# Nanobody swaps against a Meloidogyne ubiquitin-like protein

Target, a ubiquitin-like domain-containing protein from Meloidogyne (possibly one domain of it): MPTIELRTITQQSFELEVENSETILQLKQKIAENKGGKDFPVDGQKLIYNGKVLEDNKTIGEVNVAAGKFIVVMVVKKAAPKASVTEATTTSEEKKIYYSRSKKRGDTNK

Starting nanobody, numbered sequentially along the chain: QVQLVESGGGSVQAGGSLRLSCAASGKLSSNWLVGWFRQAPGKEREGVAALYIRYGLIYYADSVKGRFTVSLDNAKNTVYLQMNSLKPEDTALYYCAAGDLSDQGPGNGPGWSYWGQGTQVTVSA

Folding the sequences together gives this model.
Amino acid sequence: MPTIELRTITQQSFELEVENSETILQLKQKIAENKGGKDFPVDGQKLIYNGKVLEDNKTIGEVNVAAGKFIVVMVVKKAAPKASVTEATTTSEEKKIYYSRSKKRGDTNK
Amino acid sequence: QVQLVESGGGSVQAGGSLRLSCAASGKLSSNWLVGWFRQAPGKEREGVAALYIRYGLIYYADSVKGRFTVSLDNAKNTVYLQMNSLKPEDTALYYCAAGDLSDQGPGNGPGWSYWGQGTQVTVSA
Repeated sequence: MPTIELRTITQQSFELEVENSETILQLKQKIAENKGGKDFPVDGQKLIYNGKVLEDNKTIGEVNVAAGKFIVVMVVKKAAPKASVTEATTTSEEKKIYYSRSKKRGDTNK
Repeated sequence: QVQLVESGGGSVQAGGSLRLSCAASGKLSSNWLVGWFRQAPGKEREGVAALYIRYGLIYYADSVKGRFTVSLDNAKNTVYLQMNSLKPEDTALYYCAAGDLSDQGPGNGPGWSYWGQGTQVTVSA
């Protein structure tokens, strides 16, 4: 049973036992079980090997992690729900914040 | 080799804003992770924000989400951290960090081969 080393972008590392037939999605599920689904939600996990984001439907055997190498785990979380609808990426949230500030100060120049 | 130099730190009252800059001596490759860490006195260094350039993937710590924005200016080879609605809890030494996500070497975690010296941010009540 191969063992895969995982490293987070927050400077943590851990190992998981996997099967070559398991998918990246199944690996994300194992990560959530090991590290906690709150901090590592499956739908927010991005797994990276050799600088490439791994697709959920690939198998661990297809990725073929070399001995002594690791997979990087990066968690991308959506902003918490709030009264104003901010469902888009960080860029949309930035734009919304900027727009709101402009409206508050827009009356100073006619 | 890449050298990182932070600037833009300083003192500000709560509710204020600061923009940190991190000038890189070399071109930041699209397969790099760039970002910001901070360390307050007596606390462990924590990740604040990160940008995986190639895919546009962004991480924010829960404590700063919605208030901080990480960005990159390719023309100036400079990474920014826009910090809005600052709180006293944001007081810390802020470090810029970067590195190649395909790098399998040792160090302070994946892609974090290069670190700046830090810039101080102090937020008074």

Every pose and every outcome here is computed: a structure prediction model scores the interface and that score sets each label, with no laboratory assay behind it.

## CDR2 and the tip of CDR3

The first mutant carries Tyr52Asn in CDR2 and Gly105Asp in CDR3. It is predicted to be strongly deleterious, so the starting design remains the running best. Tyr52 packs on the target's Ile48 and Met74, and its side chain hydrogen-bonds to the backbone of Gly51. Asn52 holds no steady contact. Gly105 has none to lose, and Asp105 only grazes the target's Arg7 and Phe70. The likely reason is that a small polar side chain cannot replace an aromatic ring over hydrophobic Ile48 and Met74.

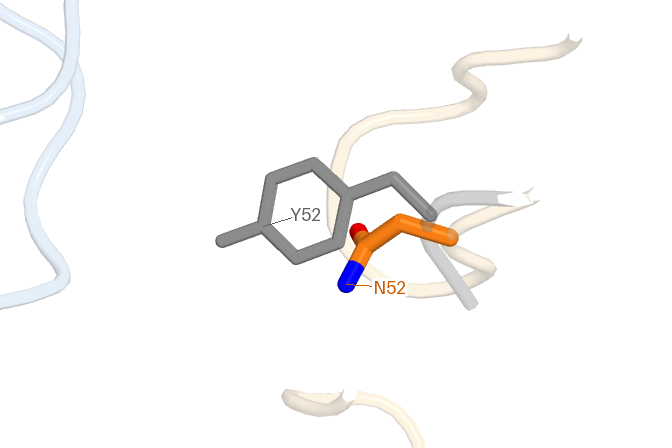
Close-up of Tyr52Asn, old side chain gray and new one orange, with the old binder laid onto the new pose and no target residue close enough to be drawn. The close-ups each come from a single predicted structure, whose polar contacts are dashed; the text goes by what most predictions agree on, which may be fewer bonds.

Leu57Gln in CDR2 joins Gln104Val and Asn108Leu in CDR3 in the next mutant. It is predicted to bind worse than the running best, and none of the three is kept. Leu57 packs on the target's Lys46, Met74 and Val76; Gln57 keeps only Val76 and adds a hydrogen bond to the backbone of Lys77. Val104 gives up Gln104's contacts with Lys69 and Phe70 for one with Asn50. Leu108 does gain contacts, with Tyr49, Lys69 and the backbone of Asn50. Polar Gln57 is probably a poorer partner for Met74, but the whole pose differs, so no single swap can be blamed.

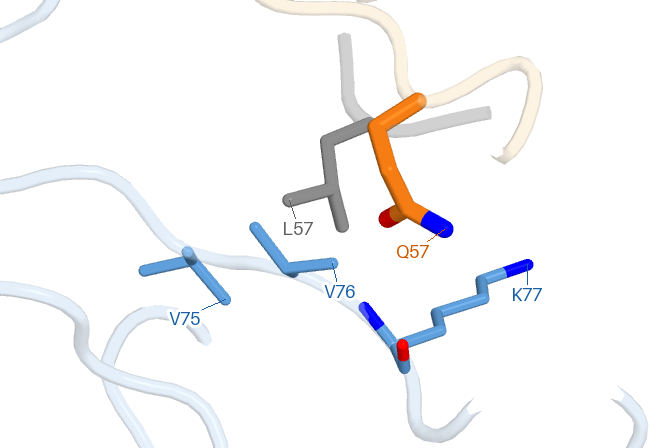
Close-up of Leu57Gln, with the old binder laid onto the new pose and the target's Val75, Val76 and Lys77 drawn.

Tyr59Ser in CDR2 is now combined with Ser102His and Pro110Asn in CDR3. This mutant ranks lower, and the running best stands. Tyr59 spans the target's Ile9, Thr10 and Met74, whereas Ser59 keeps Met74 and hydrogen-bonds to the backbone of Val75. His102 gains a good deal, reaching Ile48, Tyr49, Phe70 and Val72, while Asn110 swaps Pro110's contacts with Thr8, Phe70 and Val72 for one with Gln11. One plausible cost is the size of the lost Tyr59 ring, which new contacts elsewhere do not appear to repay.

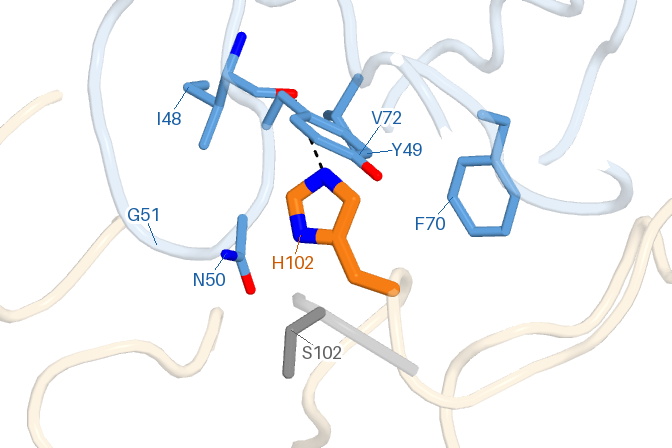
Close-up of Ser102His, with the target's Ile48, Tyr49, Asn50, Gly51, Phe70 and Val72 drawn.

## Around Trp112

Three CDR3 swaps come next: Leu101Met, Asn108Tyr and Trp112Phe. Together they are predicted to be neutral, and the running best is unchanged. Met101 still packs on the target's Ile48 and Val72, as Leu101 does, and adds a backbone hydrogen bond with Gly51. Tyr108 bonds to Arg7 through its own backbone. Trp112 packs on Gln11 and hydrogen-bonds to the backbone of Ile9; Phe112 loses both but packs on Ile9. Retained aromatic character at 112 may soften that loss.

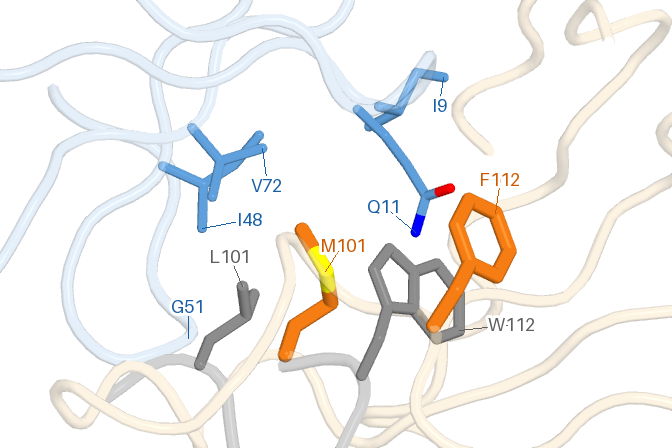
Close-up of Leu101Met and Trp112Phe, with the target's Ile9, Gln11, Ile48, Gly51 and Val72 drawn.

Trp112Phe returns in a mutant with Ile58Thr in CDR2 and Asn108Thr in CDR3. This time the prediction is deleterious, and the set is dropped. Thr58 touches the target's Met74, Val75 and Val76 as lightly as Ile58 touches Met74 and Val76. Thr108, like Tyr108 before it, bonds to Arg7 through its backbone. Phe112 now only brushes Ile9, and Gln104 loses Lys69. The weaker hold at 112 may contribute, though the contacts do not separate the three swaps.

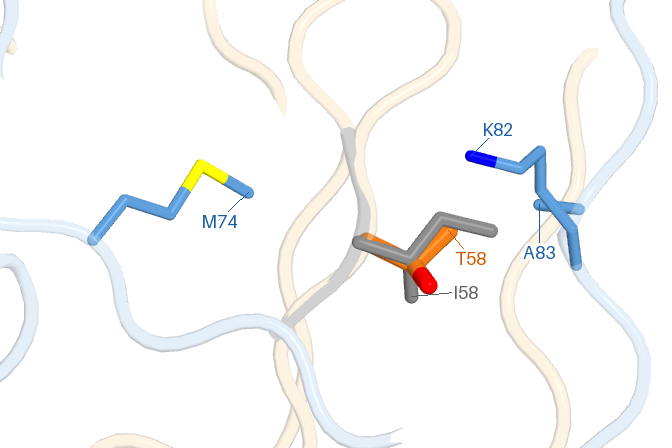
Close-up of Ile58Thr, with the old binder laid onto the new pose and the target's Met74, Lys82 and Ala83 drawn.

The following mutant combines Leu33Ile in CDR1, Tyr59Asn in CDR2 and Gly105Glu in CDR3. It ranks far lower than the running best, which stays as it was. Ile33 packs on the target's Ile9 and Met74 just as Leu33 does, and Glu105 finds no steady partner. Asn59 exchanges the Tyr59 contacts with Ile9, Thr10 and Met74 for Val75 alone. Trp115 and Phe37, both in the framework, also let go of Gln11. Again, a small polar residue seems a poor substitute for the tyrosine ring.

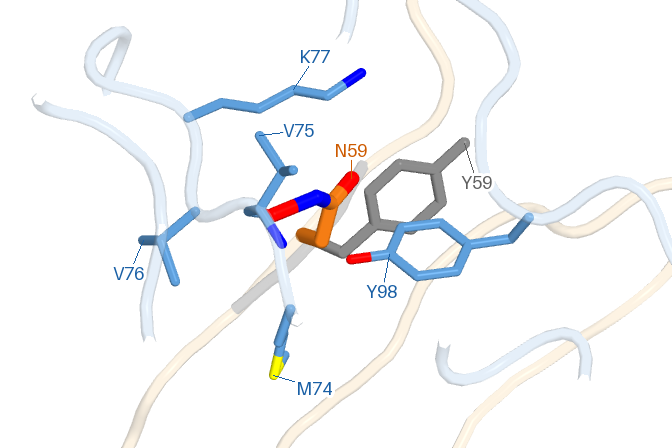
Close-up of Tyr59Asn, with the old binder laid onto the new pose and the target's Met74, Val75, Val76, Lys77 and Tyr98 drawn.

## The CDR3 flank, and position 52 again

Pro106Arg and Pro110Ser, both in CDR3, make up the next mutant. The pair is predicted to be beneficial and becomes the running best. Arg106, like Pro106, has no steady contact. Ser110 gives up packing on the target's Thr8, Phe70 and Val72 for a side-chain hydrogen bond to the backbone of Thr8. Elsewhere, Ile58 gains a backbone bond with Lys77, and Tyr60 packs on that same lysine. Ser110 can offer a polar side chain where proline cannot, which may help, but the two swaps are not tested apart.

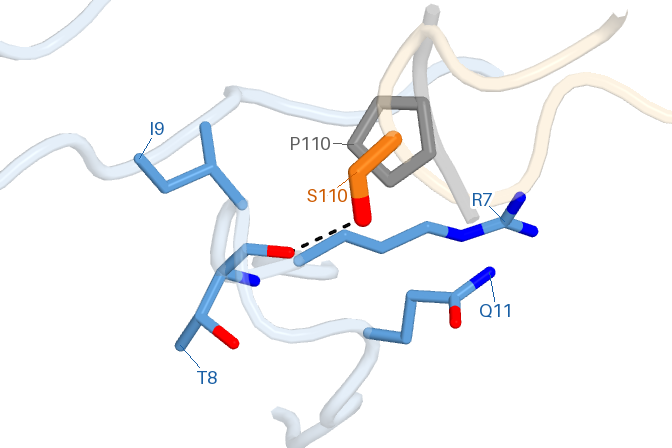
Close-up of Pro110Ser, with the old binder laid onto the new pose and the target's Arg7, Thr8, Ile9 and Gln11 drawn.

On that background, Tyr52Leu in CDR2 is tried with Gly105Asp and Gly111Thr in CDR3. This mutant is predicted to bind better, and all three swaps are carried forward. Leu52 keeps the packing on the target's Ile48 and Met74 but loses the hydrogen bond to Gly51. Thr111 packs on Val72, where Gly111 has no steady contact. Asp105, part of a poorly ranked mutant earlier, now forms a salt bridge with Lys69. That pairing of opposite charges is a reasonable source of the gain, though not an isolated one.

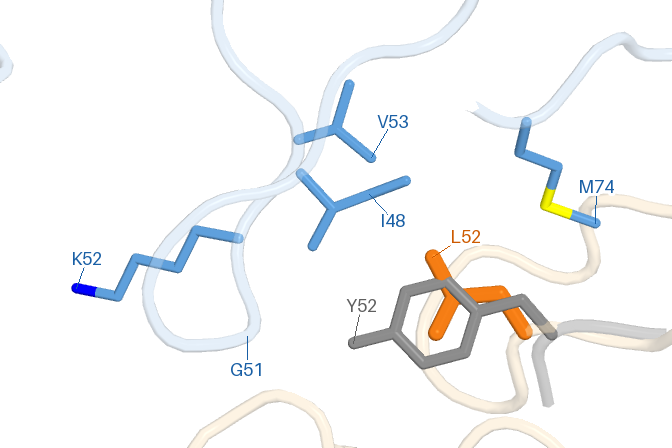
Close-up of Tyr52Leu, with the target's Ile48, Gly51, Lys52, Val53 and Met74 drawn.

Leu52Phe in CDR2 is then joined by Gly99Leu and Ser110Gly in CDR3. The result ranks far lower, and the swaps are discarded. Phe52 packs on the target's Ile48, Gly51 and Val53 but leaves Met74. Leu99 finds Phe70, and Gly110 bonds to Arg7 through its backbone. Meanwhile Leu33 loses Ile9, and Thr111 loses Val72. With contacts both won and lost, they do not fully explain so large a drop.

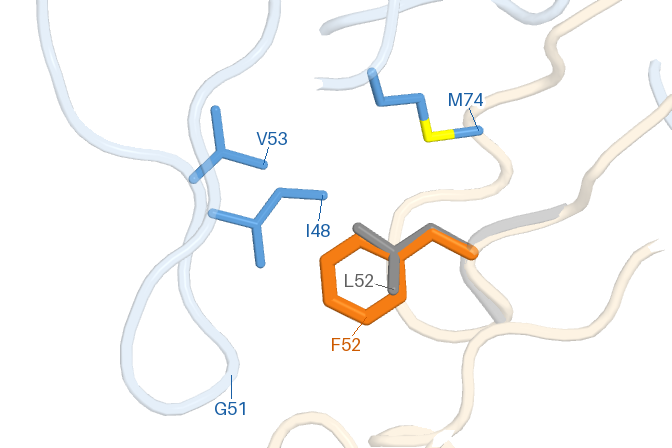
Close-up of Leu52Phe, with the old binder laid onto the new pose and the target's Ile48, Gly51, Val53 and Met74 drawn.

## Positions 33, 52 and 101 together

Leu52Phe reappears with Leu33Ile in CDR1 and Leu101Thr in CDR3. No real change is predicted, and the running best holds. Phe52 now packs on the target's Ile48, Val53 and Met74, one residue more than Leu52. Thr101 keeps both the packing on Ile48 and the backbone bond with Gly51. Ile33 retains Ile9 but loses Met74. A gain at 52 may be offset by the loss at 33.

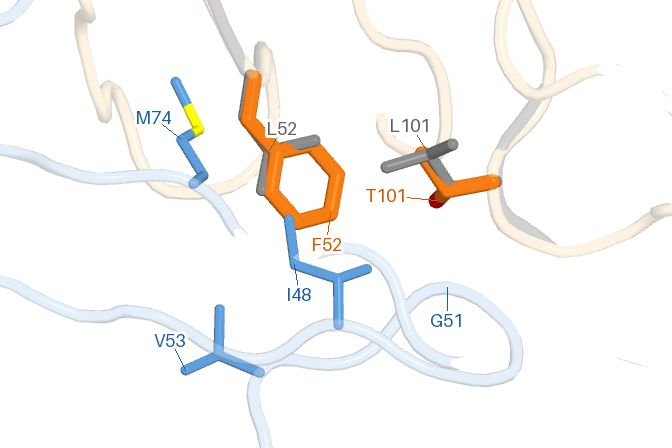
Close-up of Leu52Phe and Leu101Thr, with the old binder laid onto the new pose and the target's Ile48, Gly51, Val53 and Met74 drawn.

The next mutant keeps Leu33 and combines Leu52Phe, Leu101Thr and Ile58Thr. It is predicted to be beneficial, and it takes over as the running best. Phe52 and Thr101 make the same contacts as in the previous mutant. Thr58 touches the target's Met74, Val75 and Val76 only lightly, as Ile58 does, while Asn31 in CDR1 gains Gly51. The broad aromatic ring at 52 plausibly helps, but the contacts do not show whether Thr58 or the retained Leu33 makes the difference from the neutral set.

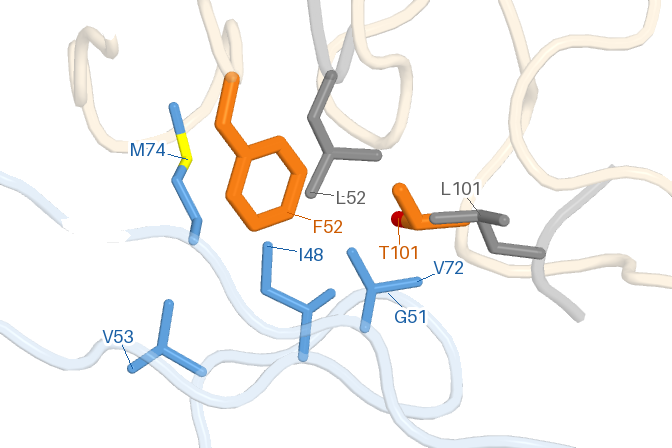
Close-up of Leu52Phe and Leu101Thr, with the target's Ile48, Gly51, Val53, Val72 and Met74 drawn.

Leu33Ile is tried again, with Gly99Leu and Asn108Thr in CDR3. The mutant is predicted to be neutral, so nothing is carried forward. Ile33 only skims the target's Ile9, on which Leu33 packs. Leu99 gains Val72, but Thr111 loses it, and Asn31 loses Gly51. Neither Asn108 nor Thr108 has a steady contact. These gains and losses may roughly cancel.

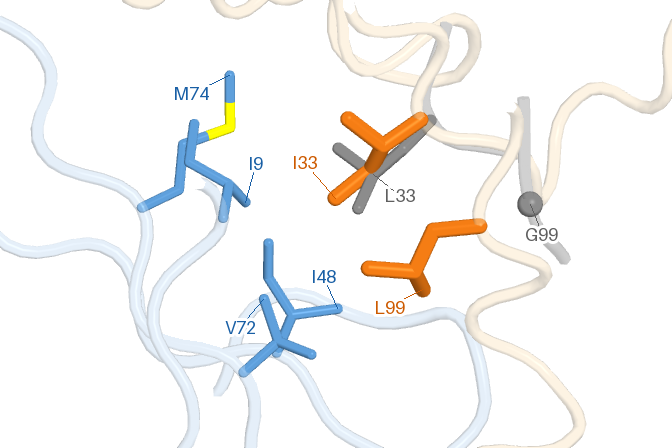
Close-up of Leu33Ile and Gly99Leu, with the target's Ile9, Ile48, Val72 and Met74 drawn.

## Tyr59 and the loops beside it

Asn31Asp in CDR1, Tyr59Arg in CDR2 and Thr111Ser in CDR3 are combined next. This mutant is predicted to be strongly deleterious, and the running best remains. Asp31 still packs on the target's Gly51. Ser111 still packs on Val72 and adds a hydrogen bond to the backbone of Thr8. Arg59, however, keeps only Ile9 of the three residues Tyr59 covers. A charged side chain is probably ill suited to that largely hydrophobic patch.

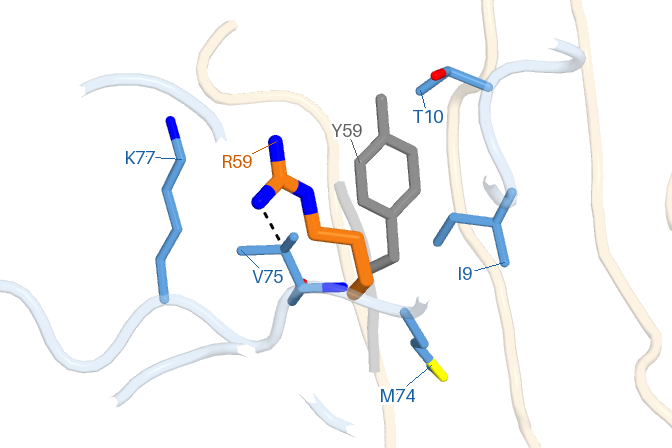
Close-up of Tyr59Arg, with the target's Ile9, Thr10, Met74, Val75 and Lys77 drawn.

Phe52Leu and Tyr59Lys, both in CDR2, form another mutant. It too ranks far lower, and both are rejected. Leu52 keeps the target's Ile48 but loses Val53 and Met74. Lys59 holds Ile9 and hydrogen-bonds to the backbone of Val75, giving up Thr10 and Met74. Since Leu52 already featured in an earlier running best, the charge at 59 is the likelier problem, though the pair is not separated.

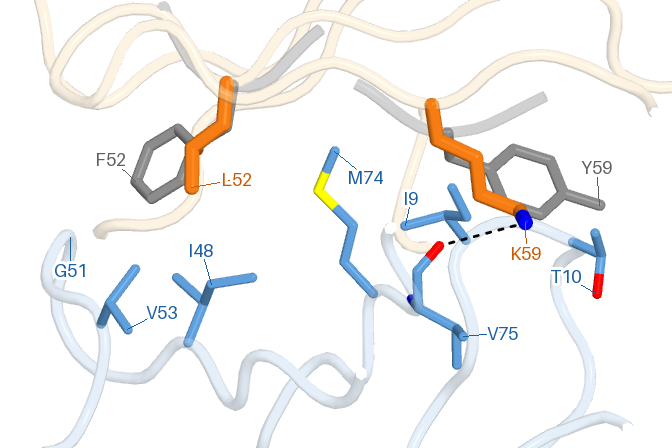
Close-up of Phe52Leu and Tyr59Lys, with the target's Ile9, Thr10, Ile48, Gly51, Val53, Met74 and Val75 drawn.

Gly56Ala in CDR2 accompanies Thr101Ser and Ser102Ile in CDR3. The mutant is predicted to bind worse, leaving the running best in place. Ala56 adds almost nothing. Ile102 packs on the target's Asn50 and Gly51, which Ser102 barely reaches, but Ser101 loses both the packing on Ile48 and the backbone bond with Gly51. The smaller serine may simply cover Ile48 less well than threonine.

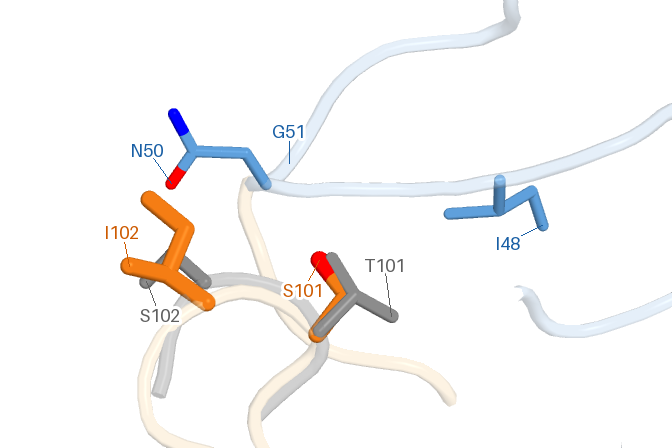
Close-up of Thr101Ser and Ser102Ile, with the old binder laid onto the new pose and the target's Ile48, Asn50 and Gly51 drawn.

Another mutant brings together Ala50Trp in CDR2 with Ser110Phe and Trp112Met in CDR3. It is predicted to be strongly deleterious, and the running best is retained. Trp50 packs on the target's Ile9, and Phe110 gains Gln11 and a backbone bond to Arg7. Met112 has no steady contact, whereas Trp112 packs on Ile9 and Gln11 and hydrogen-bonds to the backbone of Ile9. Losing that aromatic, hydrogen-bonding side chain is a likely cost, even with two bulky newcomers nearby.

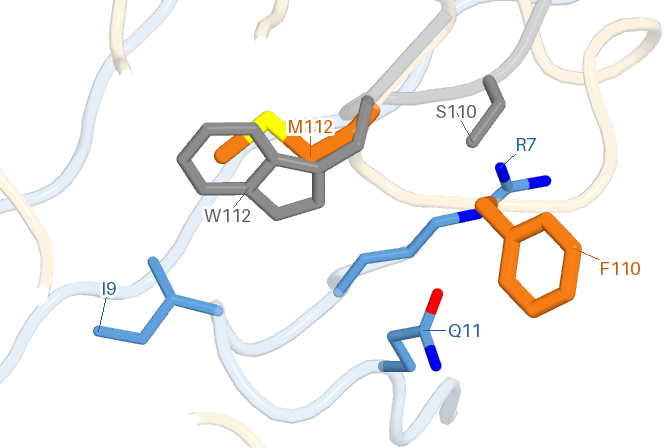
Close-up of Ser110Phe and Trp112Met, with the target's Arg7, Ile9 and Gln11 drawn.

The overall best is therefore the mutant that added Leu52Phe, Ile58Thr and Leu101Thr, and it ranks far higher than the starting design: QVQLVESGGGSVQAGGSLRLSCAASGKLSSNWLVGWFRQAPGKEREGVAALFIRYGLTYYADSVKGRFTVSLDNAKNTVYLQMNSLKPEDTALYYCAAGDTSDQDRGNGSTWSYWGQGTQVTVSA

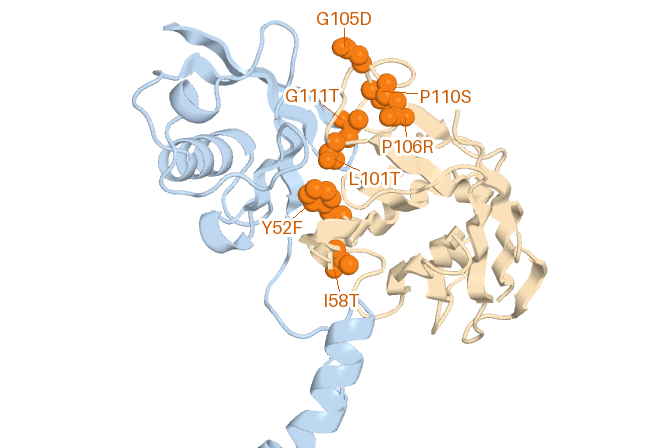
The whole final complex, target pale blue and binder pale orange, with side chains that differ from the start shown as orange spheres.

## What this target wants from a binder

The predictions favor a hydrophobic and aromatic CDR2 against the target's Ile9, Ile48 and Met74. Position 52 suits a large hydrophobic side chain: Tyr, Leu and Phe all appear in running bests, while Asn appears in a mutant that falls far behind. Position 59 favors Tyr; Ser, Asn, Arg and Lys all rank lower, though always alongside other swaps. Leu57 looks worth keeping, on the thinner evidence of one mixed mutant.

In CDR3, position 112 favors Trp. Phe is neutral in one set and worse in another, and Met accompanies a large drop. Position 101 accepts Leu, Met or Thr, while Ser sits in a worse set. Asp105 can pair with the target's Lys69, but its benefit depends on context. Ser110 belongs to the best design; Asn, Gly and Phe there all come in mutants that rank lower. In CDR1, Leu33 is a sound default, since Ile brings no predicted gain.

What to avoid, then, is small polar or charged side chains at the CDR2 positions that cover the hydrophobic patch, and the loss of the aromatic ring at 112. New contacts alone are no guarantee: several mutants gain them and still rank lower.